# Changing a minibinder for a putative archaeal transcription regulator

The target is the winged helix DNA-binding domain of a putative transcription regulator from Archaea.

Target sequence: MEEKLIKAVSHIKASKYRYKIMISISNKIKLPSEISRDVGIRLNHVSAVLNDLKSHELVECLNEDAKKGRLYKLTKLGKNAIQIIDDQH

Starting binder sequence: MSEEEEELKELAEEILQILERALILAGGKFSEKSFEKLKNKLEKPDKSIGKLFKEVVRSIKTNFGSDSPVVKSIKKMNIFSIIRKEFRKFARKR

Predicted complex (target, then binder):
């Protein structure tokens, strides 16, 4: 297992909201409002966690310059990290 | 199915998901039949990326009207630019 992937797994496991947000997205493309509804937390909290996940290359935004309607998907690293976590349970 | 055809199918799914979210924001809705019709056109491996992109644009304008509030909103959100970028990423792998 590559060191970058090990660090990604650890980062996700350190917060239930990082994991929950990533699972809400999975193989889809989602708006922060959809994630907020899925996870049951406020939109500003979702936005903060998404920014953190993006800085760790676990999610990407397809339209960074948008003021509203930002679209998020998991990166390949993020998908791989989630798969490892789910396989460990 | 060839590896190229499978990759094109995955791209079509991504484009349709982008469109679905854009339509939610714009207050528009594609019927299930309209989504399926566009999906089938995008999955044809004998079309150039430029033709596939034009099919997306044409489908939106046909379903809502070129001057509709939905189309104006989609243009304002730069959705066509996002979709063109995804098509270009696919073409660059070639």

All structures and binding effects described here come from computer predictions, not laboratory measurements.

## Variant 1: p.Gln17Glu and p.Arg21Trp

Would these changes be worth keeping for binding?

Result: No, predicted binding falls far below that of the parent sequence, the best design so far.

Both positions lie on the binder's first helix. In the parent, Gln17 rests against target Lys28 and hydrogen-bonds to the backbone of Ile29. Arg21 also bonds to that backbone, lies against target Leu31, Glu34 and Leu71, and forms a salt bridge with Glu34. Tryptophan cannot supply that positive charge, which may be one reason the variant has no reliable placement on the target.

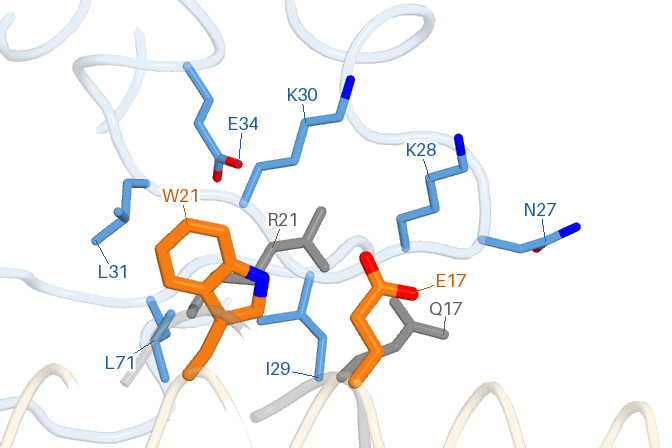
p.Gln17Glu and p.Arg21Trp near target Lys28, Ile29, Leu31, Glu34 and Leu71, with old side chains gray, new ones orange and target residues blue. Throughout, dashed lines are the polar contacts of just the one model drawn; the text counts only contacts that most of the models share.

## Variant 2: p.Gln17Leu and p.Ile18Val

How does this pair stack up against the parent sequence?

Result: Far behind it in predicted binding.

Binder Ile18 nestles against a hydrophobic patch formed by target Ile29, Leu62 and Leu71. Valine is a carbon shorter and may fill that space less well, while leucine at 17 cannot make a side-chain hydrogen bond. Either loss could explain why no convincing complex emerges.

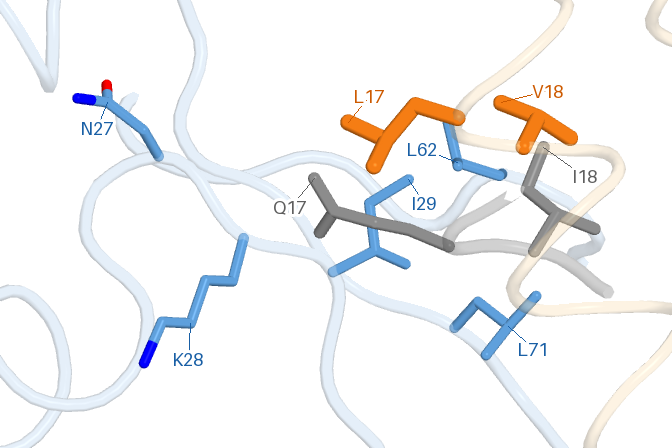
p.Gln17Leu and p.Ile18Val beside target Lys28, Ile29, Leu62 and Leu71.

## Variant 3: p.Ile82Phe

Does the binder attach better after this change?

Result: No, it is predicted to attach less well.

Ile82, on the binder's fifth helix, sits against target Asn63. With phenylalanine there, the binder's placement becomes uncertain. A large, rigid ring may be too much for a spot so close to the target's loop.

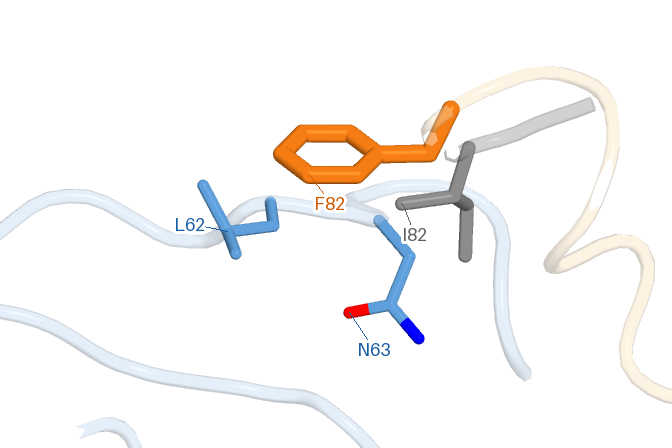
p.Ile82Phe, overlaid on the parent's pose, beside target Leu62 and Asn63.

## Variant 4: p.Arg21Val and p.Ile24Arg

Is this pair bad news for binding?

Result: Yes, predicted binding suffers badly.

Valine at binder position 21 gives up the salt bridge to target Glu34 and the hydrogen bond to Ile29. The new arginine sits one helical turn along, where Ile24 has no consistent target contact. The variant finds no dependable pose, so a nearby positive charge does not appear to stand in for Arg21.

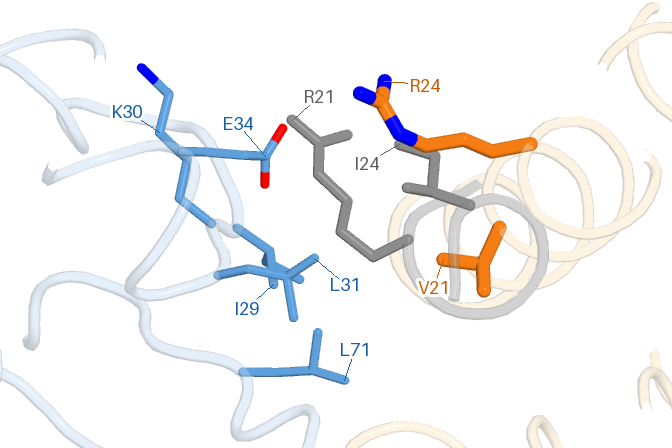
p.Arg21Val and p.Ile24Arg, overlaid on the parent's pose, near target Ile29, Leu31, Glu34 and Leu71.

## Variant 5: p.Arg21Ile and p.Glu86Leu

If adopted, would these changes earn their place?

Result: No, modelled binding declines sharply.

Binder Glu86, on the fifth helix, only grazes target Leu62. Both replacements are hydrophobic and might suit the nearby target leucines, yet the predicted arrangement is unreliable. Losing the reach and charge of Arg21 is the likelier cause, though the pair does not isolate it.

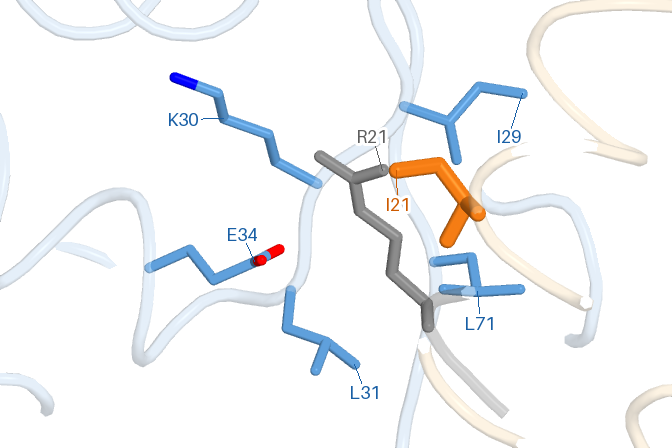
p.Arg21Ile among target Ile29, Leu31, Glu34 and Leu71.

## Variant 6: p.Ile82Met

Where does this variant stand relative to the parent sequence?

Result: Behind it, according to the prediction.

Methionine is more flexible than phenylalanine, but it too leaves the binder without a well-defined pose. Both are longer than isoleucine and lack its branch next to the backbone, suggesting that the site by target Asn63 prefers something compact.

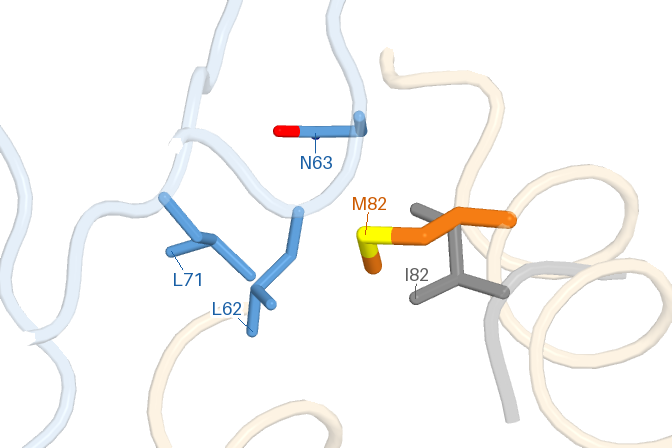
p.Ile82Met near target Leu62, Asn63 and Leu71.

## Variant 7: p.Glu14Ile and p.Ile82Val

With these two changes, does the binder hold the target better than before?

Result: Yes, it is expected to hold on better.

Binder Val82 keeps the contact with target Asn63 and adds one with Leu62, perhaps because the smaller side chain lets the helix settle closer. On the first helix, Glu14 leans on target Ile29 and forms a salt bridge with Lys73, whereas Ile14 merely brushes Ile29. That bridge is evidently dispensable here, but neither change can take sole credit. Both join the parent sequence.

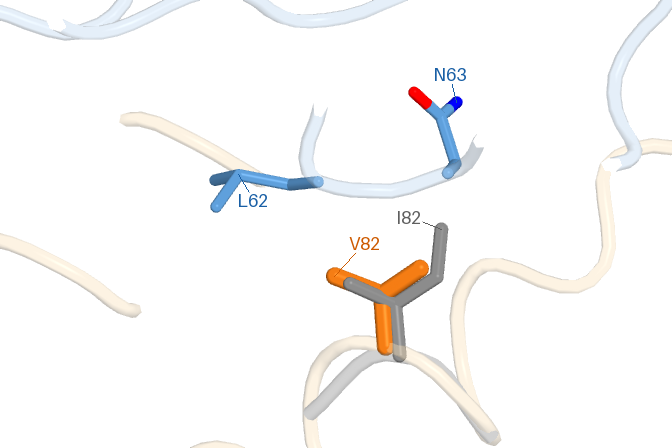
p.Ile82Val beside target Leu62 and Asn63.

## Variant 8: p.Gln17His and p.Glu86Phe

Do these changes spell trouble for binding?

Result: Yes, predicted binding weakens.

Binder His17 still touches target Ile29 but loses glutamine's hydrogen bond to its backbone. Phe86 turns a glancing contact with target Leu62 into real packing. Elsewhere, binder Ser73 gains a hydrogen bond to target Lys68, and binder Met77 settles against the same lysine. The lost backbone bond may outweigh these additions, although the ring at 86 could carry its own cost.

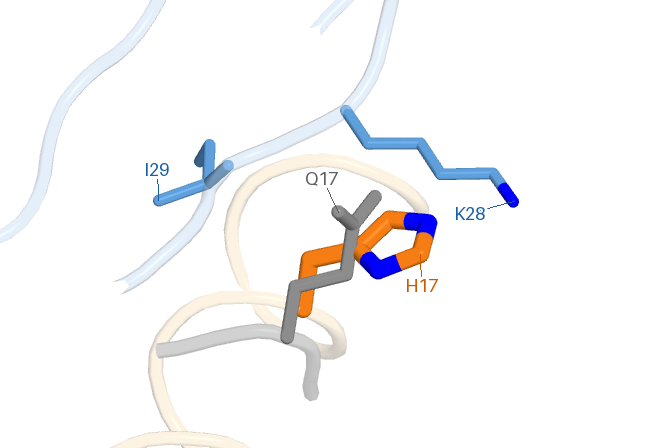
p.Gln17His next to target Lys28 and Ile29.

## Variant 9: p.Glu86Lys

Would this charge reversal be worth keeping?

Result: Yes, computed binding improves with it.

Binder Glu86 only skims target Leu62, and Lys86 has no persistent target contact, so contacts do not explain the gain. Longer-range electrostatics might, since target Glu60, Glu64 and Asp65 flank Leu62 in the sequence. Lys86 is carried forward.

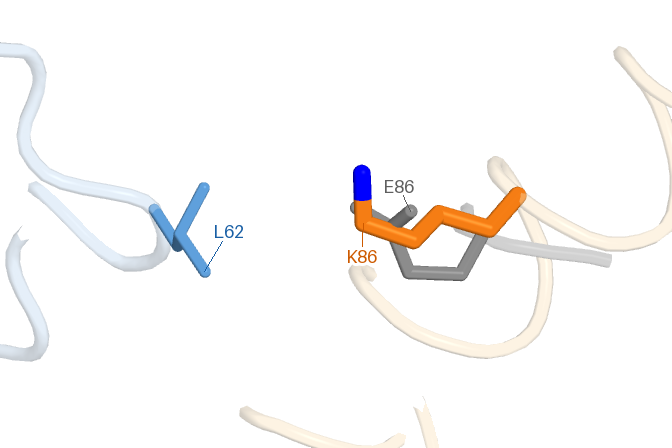
p.Glu86Lys near target Leu62.

## Variant 10: p.Ile24Arg and p.Val82Ile

How does this pair compare with the parent sequence?

Result: Its predicted binding trails by a wide margin.

In the current parent, binder Ile24 lightly touches target Leu31 and Glu34, while Val82 fits against Leu62 and Asn63. The variant has no trustworthy pose. Because the starting design accommodates Ile82, suspicion falls on placing a long, charged arginine beside target Leu31, but the return to isoleucine may also contribute.

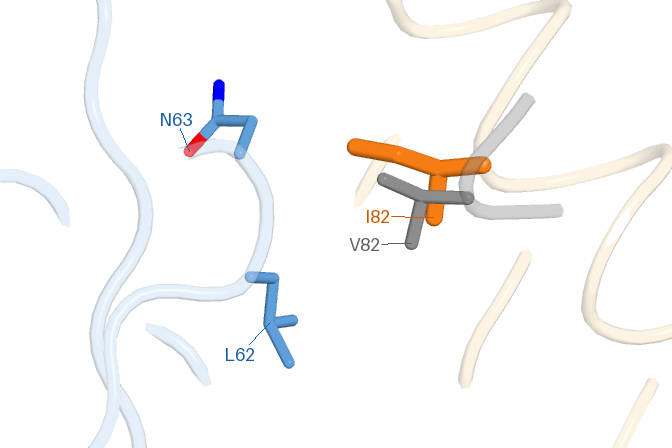
p.Val82Ile beside target Leu62 and Asn63.

## Variant 11: p.Lys85Arg

Does the binder attach any better with this swap?

Result: No, it is predicted to attach about as before.

Neither side chain at this position on the binder's fifth helix makes lasting contact with the target. Exchanging one positive residue for another probably alters little, and the parent keeps Lys85.

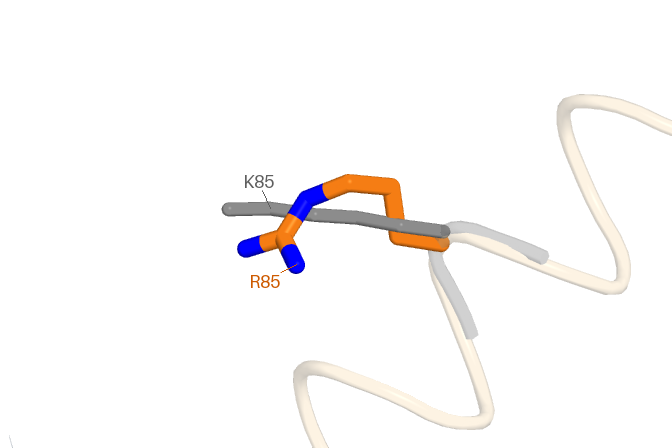
p.Lys85Arg, with no target residue close enough to draw.

## Variant 12: p.Ile24Asp and p.Leu25Glu

Are these two acidic residues bad news?

Result: Yes, modelled binding takes a heavy hit.

In the parent, binder Leu25 covers target Leu31 and Gly69, with Ile24 at the edge of Leu31 and Glu34. The changes put negative charges against a nonpolar surface and near an acidic residue. The cost of shedding water, together with repulsion, could explain why the prediction cannot settle on a complex.

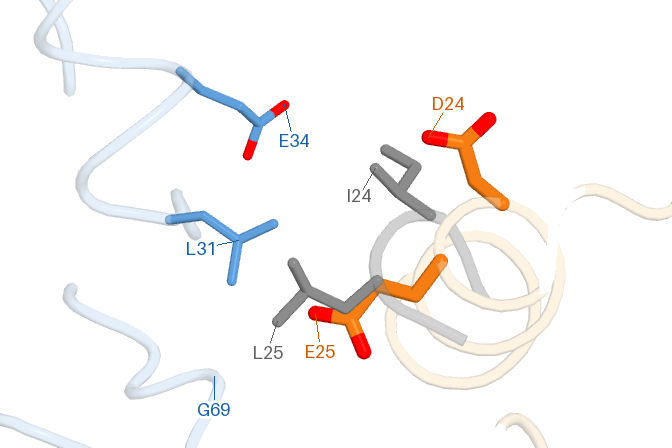
p.Ile24Asp and p.Leu25Glu, overlaid on the parent's pose, near target Leu31, Glu34 and Gly69.

## Variant 13: p.Asp67Asn

Would adopting this change pay off?

Result: Not especially, as predicted binding barely moves.

Binder position 67 lies in a loop and has no regular target contact with either residue. Elsewhere, binder Ile24 presses more closely on target Leu31, and Arg21 loses its hydrogen bond to the Ile29 backbone. These shifts may cancel out, or may matter little. The parent keeps Asp67.

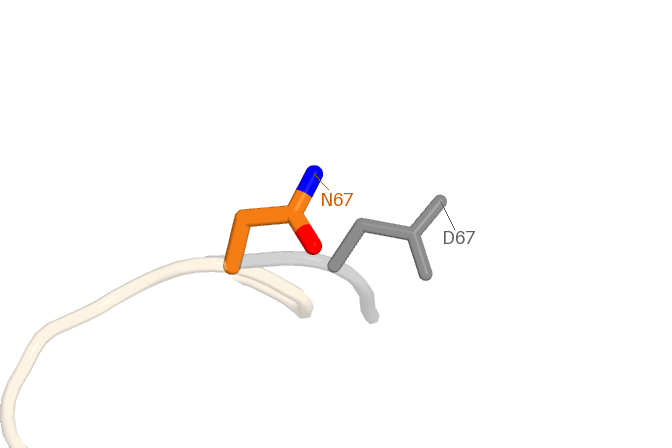
p.Asp67Asn, with no target residue within drawing range.

## Variant 14: p.Arg21Asn and p.Leu25Lys

How does this variant measure up to the parent sequence?

Result: It falls far short in the prediction.

Asparagine can hydrogen-bond, but it is short and uncharged, so it cannot reproduce the salt bridge from binder Arg21 to target Glu34. Lysine at 25 brings a charge to the spot where leucine covers target Leu31 and Gly69. Either could account for the absence of a credible pose.

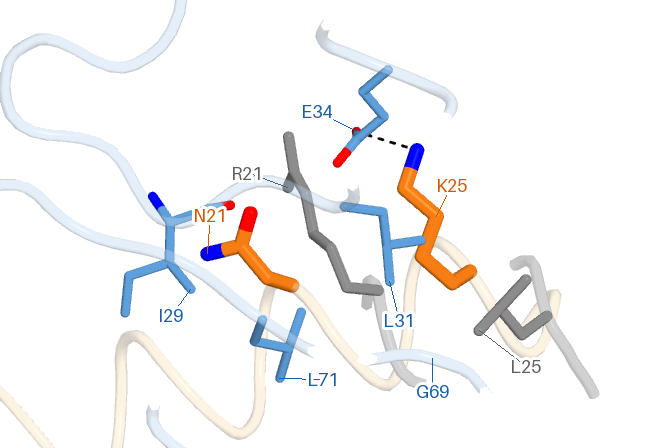
p.Arg21Asn and p.Leu25Lys near target Ile29, Leu31, Glu34, Gly69 and Leu71.

## Variant 15: p.Leu25Val and p.Lys93Ala

Does the binder grip the target better after these changes?

Result: Yes, a better grip is predicted.

Binder Val25 retains leucine's contacts with target Leu31 and Gly69 and adds Lys68, while neighboring Ile24 now rests firmly on Leu31. Position 93, near the end of the fifth helix, stays clear of the target with either residue. A snugger fit around the smaller, still nonpolar valine is a plausible explanation, though its effect is not separated from that of Ala93. Both enter the parent sequence.

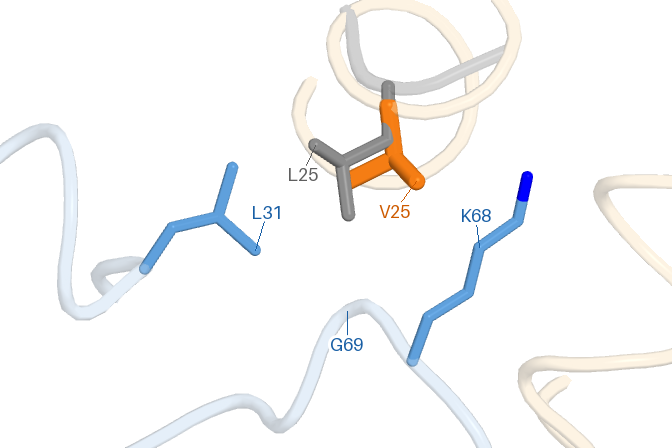
p.Leu25Val among target Leu31, Lys68 and Gly69.

## Variant 16: p.Ile14Pro and p.Lys76Asn

Is this pair a problem for binding?

Result: Yes, expected binding drops steeply.

Both binder residues are peripheral in the parent: Ile14 brushes target Ile29, and Lys76, on the fourth helix, grazes target Ala66 and Lys67. Such light contacts hardly explain the loss of a clear pose. Proline lacks the backbone NH that a helix relies on, so it may distort the first helix, although Asn76 cannot be ruled out.

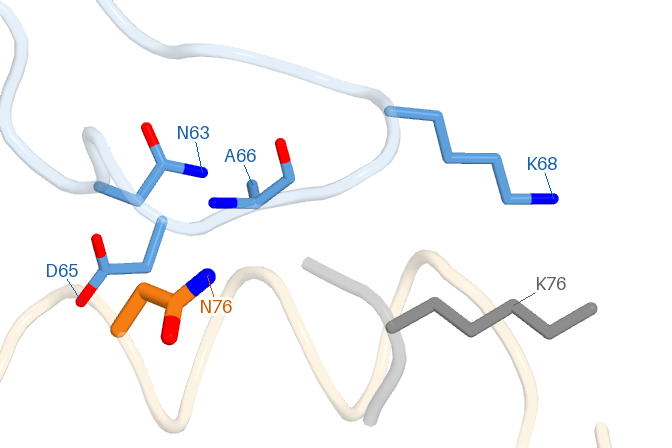
p.Lys76Asn, overlaid on the parent's pose, near target Asn63, Asp65, Ala66 and Lys68.

## The resulting design

The best design is variant 15, which carries p.Glu14Ile, p.Leu25Val, p.Ile82Val, p.Glu86Lys and p.Lys93Ala. Its predicted binding is far better than that of the starting design, and its interface is modelled with confidence.

Final binder sequence: MSEEEEELKELAEIILQILERALIVAGGKFSEKSFEKLKNKLEKPDKSIGKLFKEVVRSIKTNFGSDSPVVKSIKKMNIFSVIRKKFRKFARAR

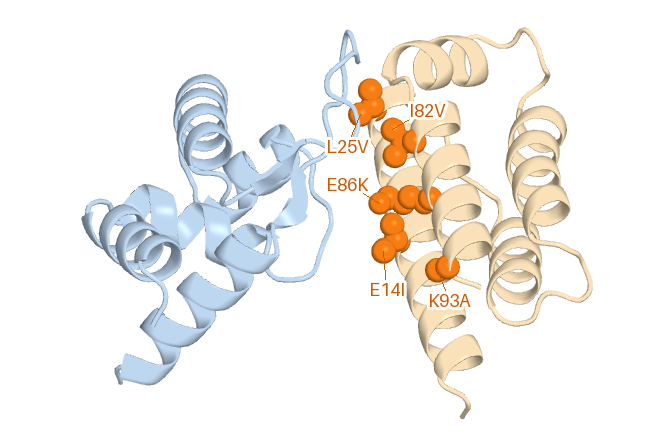
The whole final complex, with the target pale blue, the binder pale orange and side chains that differ from the start shown as orange spheres.

## What this target wants from a binder

The predictions favor a first helix that combines polar anchors with hydrophobic packing against the target's loops. Binder Gln17 and Arg21 hydrogen-bond to the target's Ile29 backbone, and Arg21 pairs with Glu34 while lying across Leu31 and Leu71. Every variant replacing either anchor fares worse, though always with a second change present. Binder Ile18 covers target Ile29, Leu62 and Leu71, while nonpolar Ile24 and compact Val25 meet target Leu31.

A second group of binder residues holds the target's loop from Leu62 to Leu71. Ser73 hydrogen-bonds to target Lys68, Met77 makes a backbone hydrogen bond to Asn63 and lies against Gly69 and Leu71, and Asn78 bonds to the Asp65 backbone. These three are never varied, so their support comes from the modelled structure alone. The predictions also favor a small, branched residue at binder position 82, against target Leu62 and Asn63, and lysine over glutamate at 86.

They argue against long or bulky side chains at 82 and, less directly, against charges at 24 or 25 and proline in the first helix.